# Shaping a minibinder for spore-associated protein A

A tyrosine sits in a loop of spore-associated protein A from Streptomyces, and several side chains of a 63-residue minibinder gathered around its ring. Nearby, a strand of the target offered backbone hydrogen bonds and a negatively charged aspartate. The structures and binding effects described here are a model's predictions, and none was measured.

The target sequence: MHKSVKFTATRWITTGAMVLGLGVGVPLATAPAAQAAAQAGCSGTLIDQIKHYDYTVSSHPLVATTYLYWDGTYNCARSVKAGSYYGVSSRMNLDLWTKAGGHDNDNGYFSYEAGPVKVNGKNTCINFELDMWRPNGGANFLQDHVPPSGYFHCG

The starting binder: MRIKVDVDGEEIIANIDETEPIRSSKNMKVYETEEGTVVLFFDDDGEIEEVYYNGKEVDFEEL

A model of the two together, with the target as the first chain:
Amino acid sequence: MHKSVKFTATRWITTGAMVLGLGVGVPLATAPAAQAAAQAGCSGTLIDQIKHYDYTVSSHPLVATTYLYWDGTYNCARSVKAGSYYGVSSRMNLDLWTKAGGHDNDNGYFSYEAGPVKVNGKNTCINFELDMWRPNGGANFLQDHVPPSGYFHCG
Amino acid sequence: MRIKVDVDGEEIIANIDETEPIRSSKNMKVYETEEGTVVLFFDDDGEIEEVYYNGKEVDFEEL
């Protein structure tokens, strides 16, 4: 998922549009692509936001926020870069676990966010970890397991 | 444990035994102590290899 695509996306044009035998207006008339774009993040209710700071720098700058969602069955997380990391490719790892043994992760080089990651959270609890590295193969300066011990959002 | 840190020539003792970390992982823990914010980085053997105090890397001694 890449944020720069969004501002060129006047293409949710929907109407008409055809052009060409290209399927612009046809395949997406029911908005499955719009729902898929919304689902490129997470769906359901936003139930928490966890801010991540670089505590190795004296200003403690905000470097990402993890958003947690619940849809009645799944917990879903996405970690969105902030500040000087926003739009700059660097390594991120996002892990989401349930106390019942479920796990999903997203690890790679991202400019805007890691995730979505989803686990079946029904009748169990979750925790997550966000790891971040400085750009260009730099240090792993952030390793935020949340909560620091145990689990939360049980249900 | 307690950690003595050298901040610009001043020795400060941070007591992390009585503080739960606000962020934690296998190789990193962050504590907000009465003395300041302390980040510990651990090597693969579990020994502290780097300490930051209020966002500055500092020399340290475990007590």

That tyrosine is target Y55, and binder I22, V30, T37 and V39 all touched it. Binder F41 and Y52 rested against its neighbor T56. Along the target strand, binder R23 formed a salt bridge with D144, S24 paired backbones with H145, S25 hydrogen-bonded to Q143, and M28 lay against L142 and Q143.

Every mutation below was made in the binder. Each variant was built on, and compared with, the best design up to that point, called the current lead.

## R23->S/N27->R

The short version for R23->S/N27->R: likely much worse binding. R23, on the binder's third strand, had bridged to target D144, hydrogen-bonded to the K51 backbone and leaned on V146. Serine has neither that reach nor that charge. Loop residue N27 had only grazed target Q143. The model could not place the variant reliably, and the pair left each mutation's share unclear.

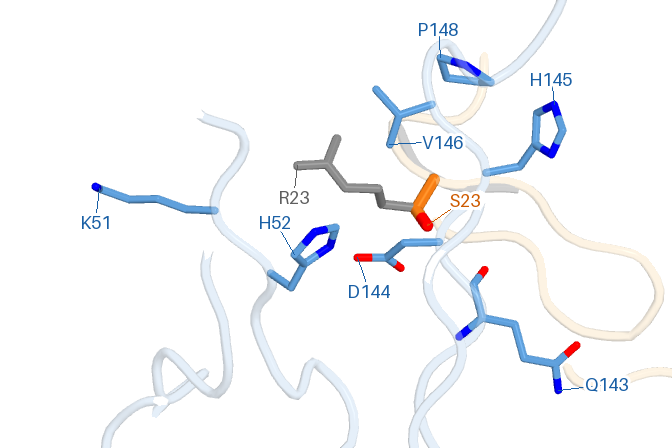
R23->S overlaid on the earlier pose near target K51, D144 and V146, with the old side chain gray, the new one orange and target residues blue. These views use one predicted model apiece and draw its polar contacts as dashes; only those that persist from model to model count as bonds in the text.

## I22->V/T37->S

I22->V/T37->S likely made the binder much looser than the current lead. Both strand residues had touched target Y55, and T37 also met H60. Each mutation removed just one carbon, yet no dependable pose emerged. A close fit around the tyrosine may matter, though either change could have been responsible.

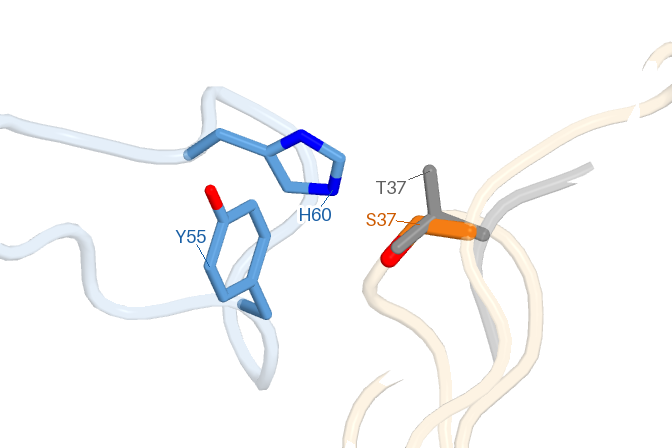
T37->S overlaid on the earlier pose, beside target Y55 and H60.

## S24->T

For S24->T, the model expected binding to fall sharply. S24 had paired its backbone with target H145 and rested against P148, whereas the threonine variant had no convincing placement. Threonine keeps the hydroxyl but branches right beside the backbone, and its extra methyl may have crowded the spot where the two strands meet.

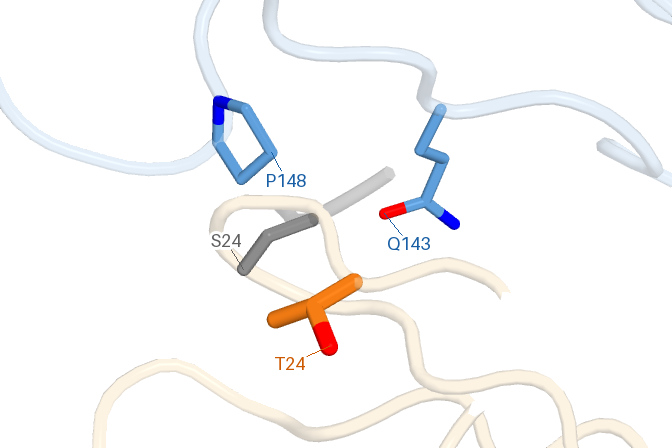
S24->T with target Q143 and P148.

## S24->Q/K26->P

The short version for S24->Q/K26->P: likely better binding. Q24 kept serine's contacts with target H145 and P148 and added a hydrogen bond to the P148 backbone. Glutamine is unbranched near its base and carries its amide farther out, which plausibly suited this spot.

Loop position 26 had no lasting target contact as either lysine or proline, but proline may have stiffened the turn, so the credit could not be divided. This variant became the current lead.

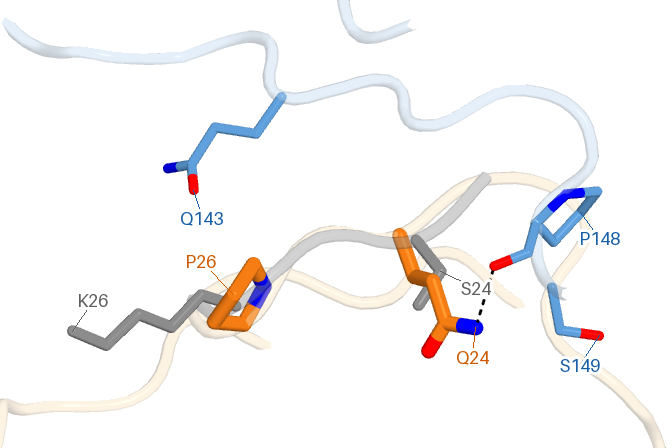
S24->Q/K26->P near target Q143, P148 and S149.

## R23->S

R23->S on its own likely made the binder far looser than the current lead. Serine managed a hydrogen bond to target D144, but the salt bridge, the bond to the K51 backbone and the packing against D144 and V146 all disappeared. One small polar contact apparently could not replace a long, charged side chain that touched three residues.

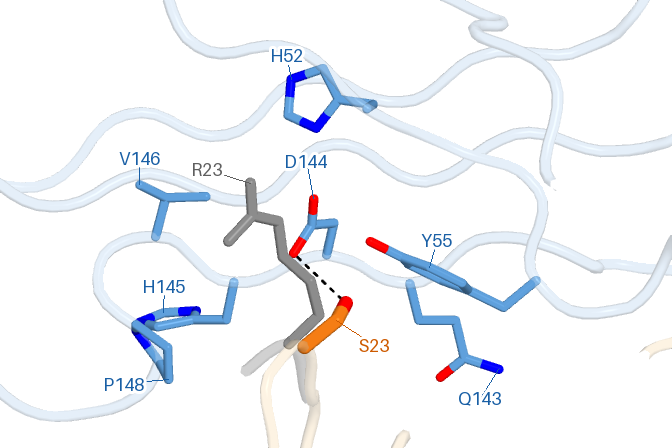
R23->S with target D144, H145 and V146.

## Q24->D/Y52->F

For Q24->D/Y52->F, the model expected a steep drop in binding. Aspartate is shorter than glutamine and normally cannot donate a hydrogen bond, a poor match for the backbone carbonyl of target P148. On the binder's sixth strand, phenylalanine kept the ring that had met target T56 but lacked the hydroxyl. With the pose uncertain and two changes made together, neither could be singled out.

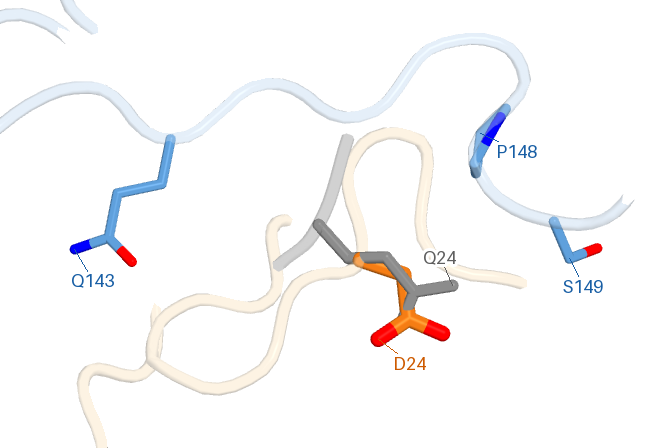
Q24->D overlaid on the earlier pose, near target Q143, P148 and S149.

## R23->Y/Q24->L

The short version for R23->Y/Q24->L: likely far weaker binding. Tyrosine offers no positive charge to target D144, and leucine has no side-chain donor for the P148 backbone. The model found no trustworthy arrangement of the complex. Giving up polar contacts at two adjacent strand positions was a plausible cause.

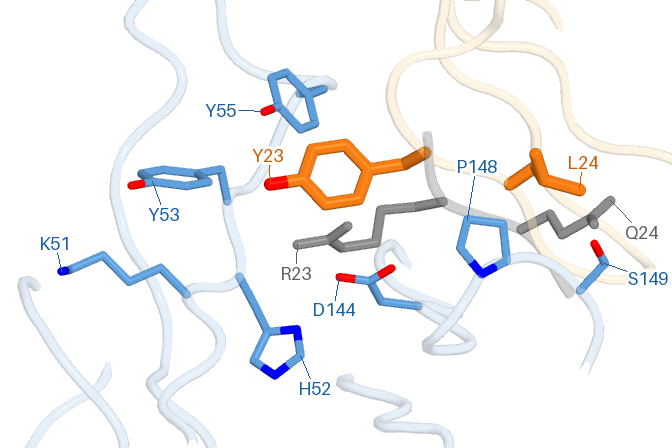
R23->Y/Q24->L near target K51, D144 and P148.

## V58->R

V58->R likely left the binder neither tighter nor looser than the current lead. Position 58 lies in a loop near the binder's C-terminus, and neither valine nor arginine stayed in touch with the target. That probably explained why such a large change in size and charge was tolerated. The mutation was not carried forward.

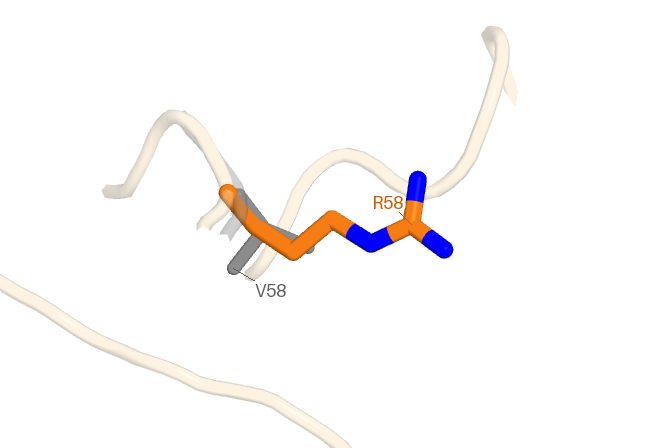
V58->R, with no target residue close enough to be drawn.

## Y52->M

For Y52->M, the model expected binding to weaken greatly. Binder Y52 had set a broad, rigid ring against target T56, and with flexible methionine in its place the pose became unreliable. The ring may have supplied a flat contact surface or supported neighboring binder side chains, although a single contact hardly explained so large an effect.

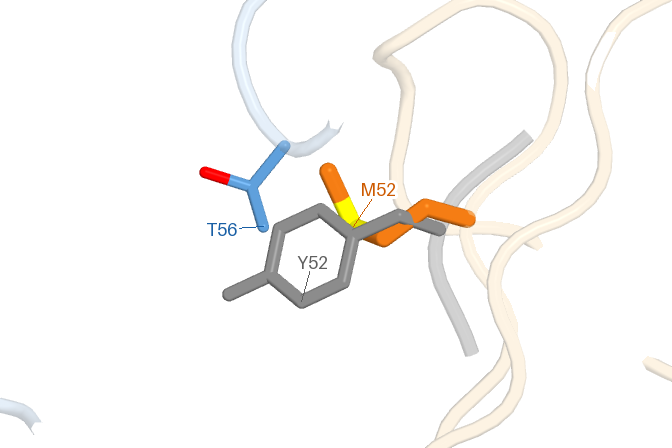
Y52->M beside target T56.

## V39->A

The short version for V39->A: likely a large loss of binding. V39, on the binder's fifth strand, had pressed against target Y55, and the alanine variant could not be positioned with confidence. Removing two methyl groups probably left a gap beside the ring. Alanine also favors strands less than valine does, so the binder's own sheet may have suffered.

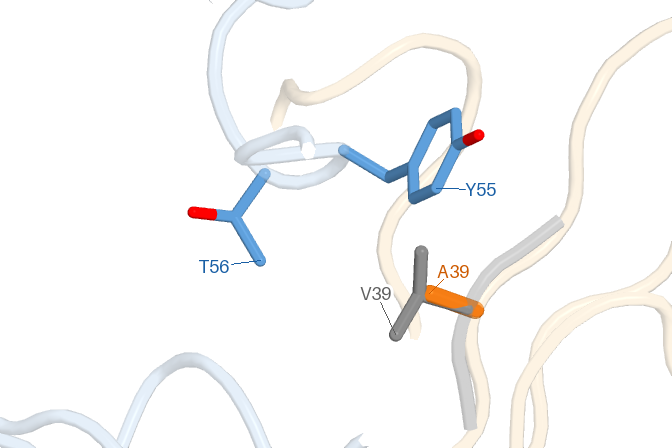
V39->A overlaid on the earlier pose, next to target Y55 and T56.

## N27->D

N27->D likely made the binder considerably looser than the current lead. N27 had only brushed target Q143, so the contacts did little to explain why the model lost its hold on the pose. Aspartate has nearly the same shape as asparagine, which pointed to its negative charge or a shift in the loop's preferred conformation.

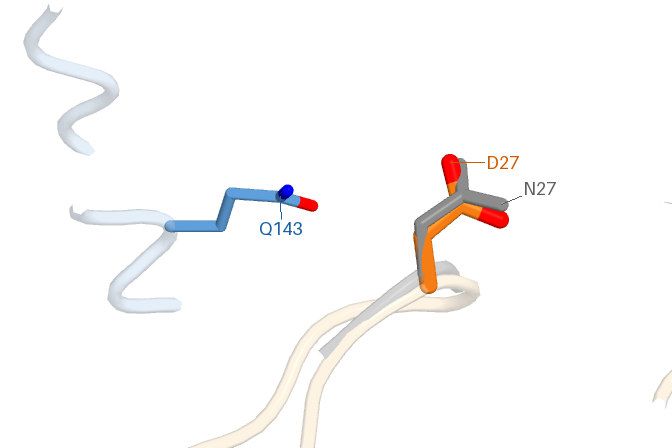
N27->D near target Q143.

## V30->Y/E32->R

For V30->Y/E32->R, the model expected binding to fall a long way. Both positions lie on the binder's fourth strand, where V30 had fitted against target Y55 and E32 had just skimmed it. No clear pose survived. A bulky ring may have overfilled the valine's space, but the charge reversal at 32 could also have contributed.

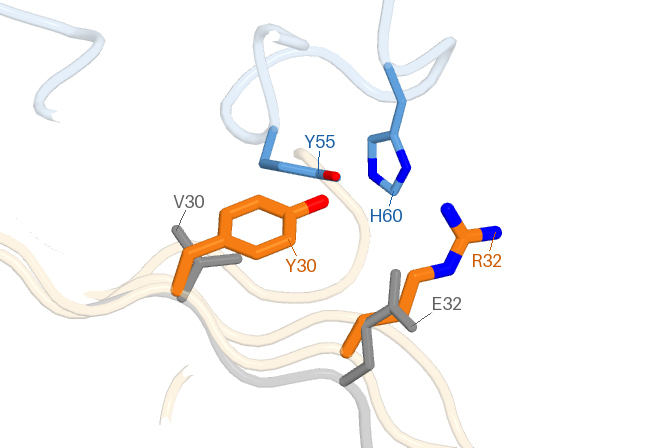
V30->Y/E32->R overlaid on the earlier pose, beside target Y55 and H60.

## R23->F

The short version for R23->F: likely much poorer binding. Phenylalanine is large, but it can form neither the salt bridge to target D144 nor the hydrogen bond to the K51 backbone, and the variant's placement was doubtful. Together with the serine result, this suggested that the position needed arginine's charged, hydrogen-bonding tip as well as its size.

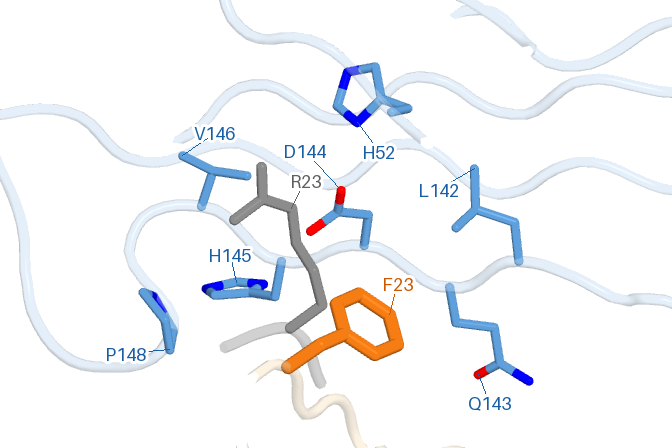
R23->F with target D144, H145 and V146.

## F41->Y/V58->R

F41->Y/V58->R likely gave a far looser binder than the current lead. F41, on the fifth strand, had nestled against target T56 and F141, while V58 had no stable contact. The variant yielded no credible pose. Since V58->R alone had made little predicted difference, F41->Y was the probable cause, perhaps because its hydroxyl lacked room or a hydrogen-bonding partner.

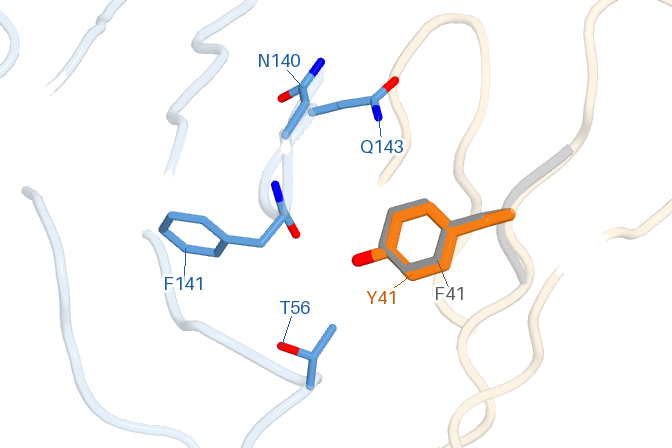
F41->Y overlaid on the earlier pose, near target T56, N140 and F141.

## S25->G

For S25->G, the model expected binding to rise. S25, at the end of the third strand, had touched and hydrogen-bonded to target Q143. Glycine replaced those contacts with a backbone-to-backbone hydrogen bond to the same residue. Its neighbors gained too: binder P26 now rested on Q143, and N27 and M28 each formed a backbone hydrogen bond to it.

Glycine has no side chain and can adopt backbone angles that other residues resist, which probably let the turn wrap more closely around Q143. This variant became the current lead, carrying Q24 and P26 with it.

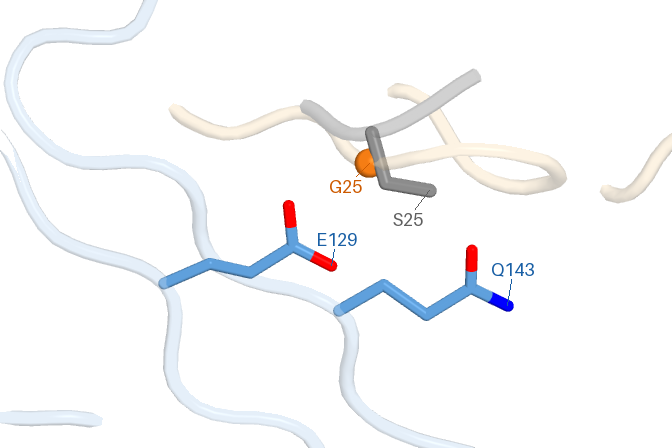
S25->G with target E129 and Q143.

## R23->L/M28->H

The short version for R23->L/M28->H: likely substantially worse binding. Leucine lay against target Y55, L142 and D144, but gave up arginine's salt bridge and its contacts with K51 and V146. H28, on the fourth strand, still touched target L142 and Q143 but lost the backbone hydrogen bond to Q143.

Elsewhere, binder P26 reached target E129 and T37 slipped off Y55. The new packing apparently could not repay the lost polar contacts. The result fitted the other replacements of R23, though H28 may have added to it.

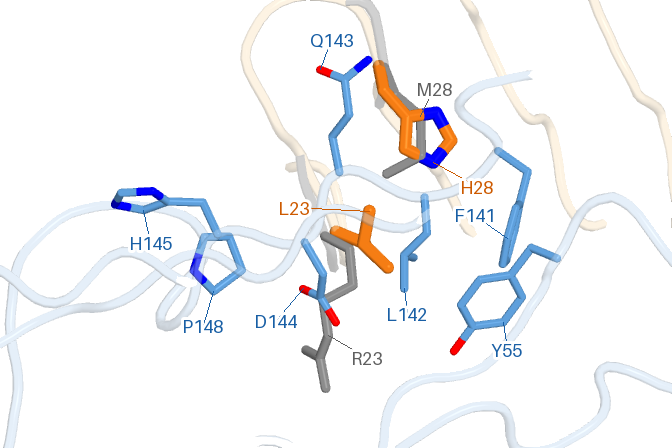
R23->L/M28->H among target Y55, L142, Q143 and D144.

## Q24->L/F41->M

Q24->L/F41->M likely made the binder a great deal looser than the current lead. L24 retained the backbone pairing with target H145 and still touched P148, but the hydrogen bond to P148 was gone. M41 only grazed target N140 and Q143, where phenylalanine had sat against T56 and F141.

Binder R23 also lost contact with target V146, while P26 picked up E129. Both mutations removed interactions, so either or both could have driven the decline.

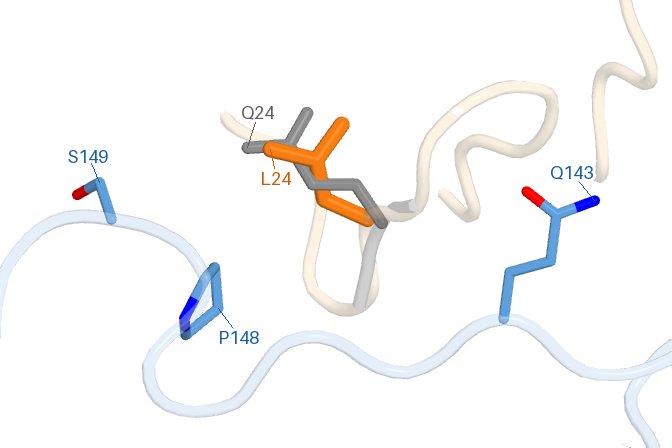
Q24->L near target Q143, P148 and S149.

## What this target wants from a binder

The best design overall carried S24->Q/S25->G/K26->P. It was predicted to bind far better than the starting binder, and the model was confident in its interface.

Its sequence: MRIKVDVDGEEIIANIDETEPIRQGPNMKVYETEEGTVVLFFDDDGEIEEVYYNGKEVDFEEL

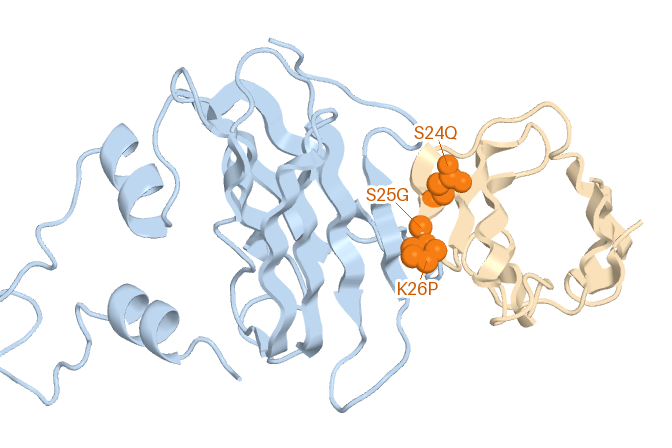
The whole final complex, with the target pale blue, the binder pale orange and the side chains that differ from the start as orange spheres.

Along the target strand, the predictions favored arginine at binder position 23, where one side chain reached D144, V146 and the K51 backbone. At 24 they favored glutamine, which paired backbones with target H145 and hydrogen-bonded to P148, although it was only introduced together with P26. Glycine at 25 was the one gain traced to a single mutation, and it brought binder residues 25 to 28 into contact around target Q143.

Around target Y55, the predictions favored keeping the compact, branched side chains of binder I22, V30, T37 and V39, with the most direct evidence for V39. Beside target T56, they favored the existing aromatic residues, binder F41 and Y52.

The changes to avoid, by these predictions, were removing the charge at 23, placing threonine at 24 or aspartate at 27, shrinking or enlarging the cluster around target Y55, and altering either aromatic ring. Only position 58, away from the interface, was seen to take a substitution with no appreciable predicted effect.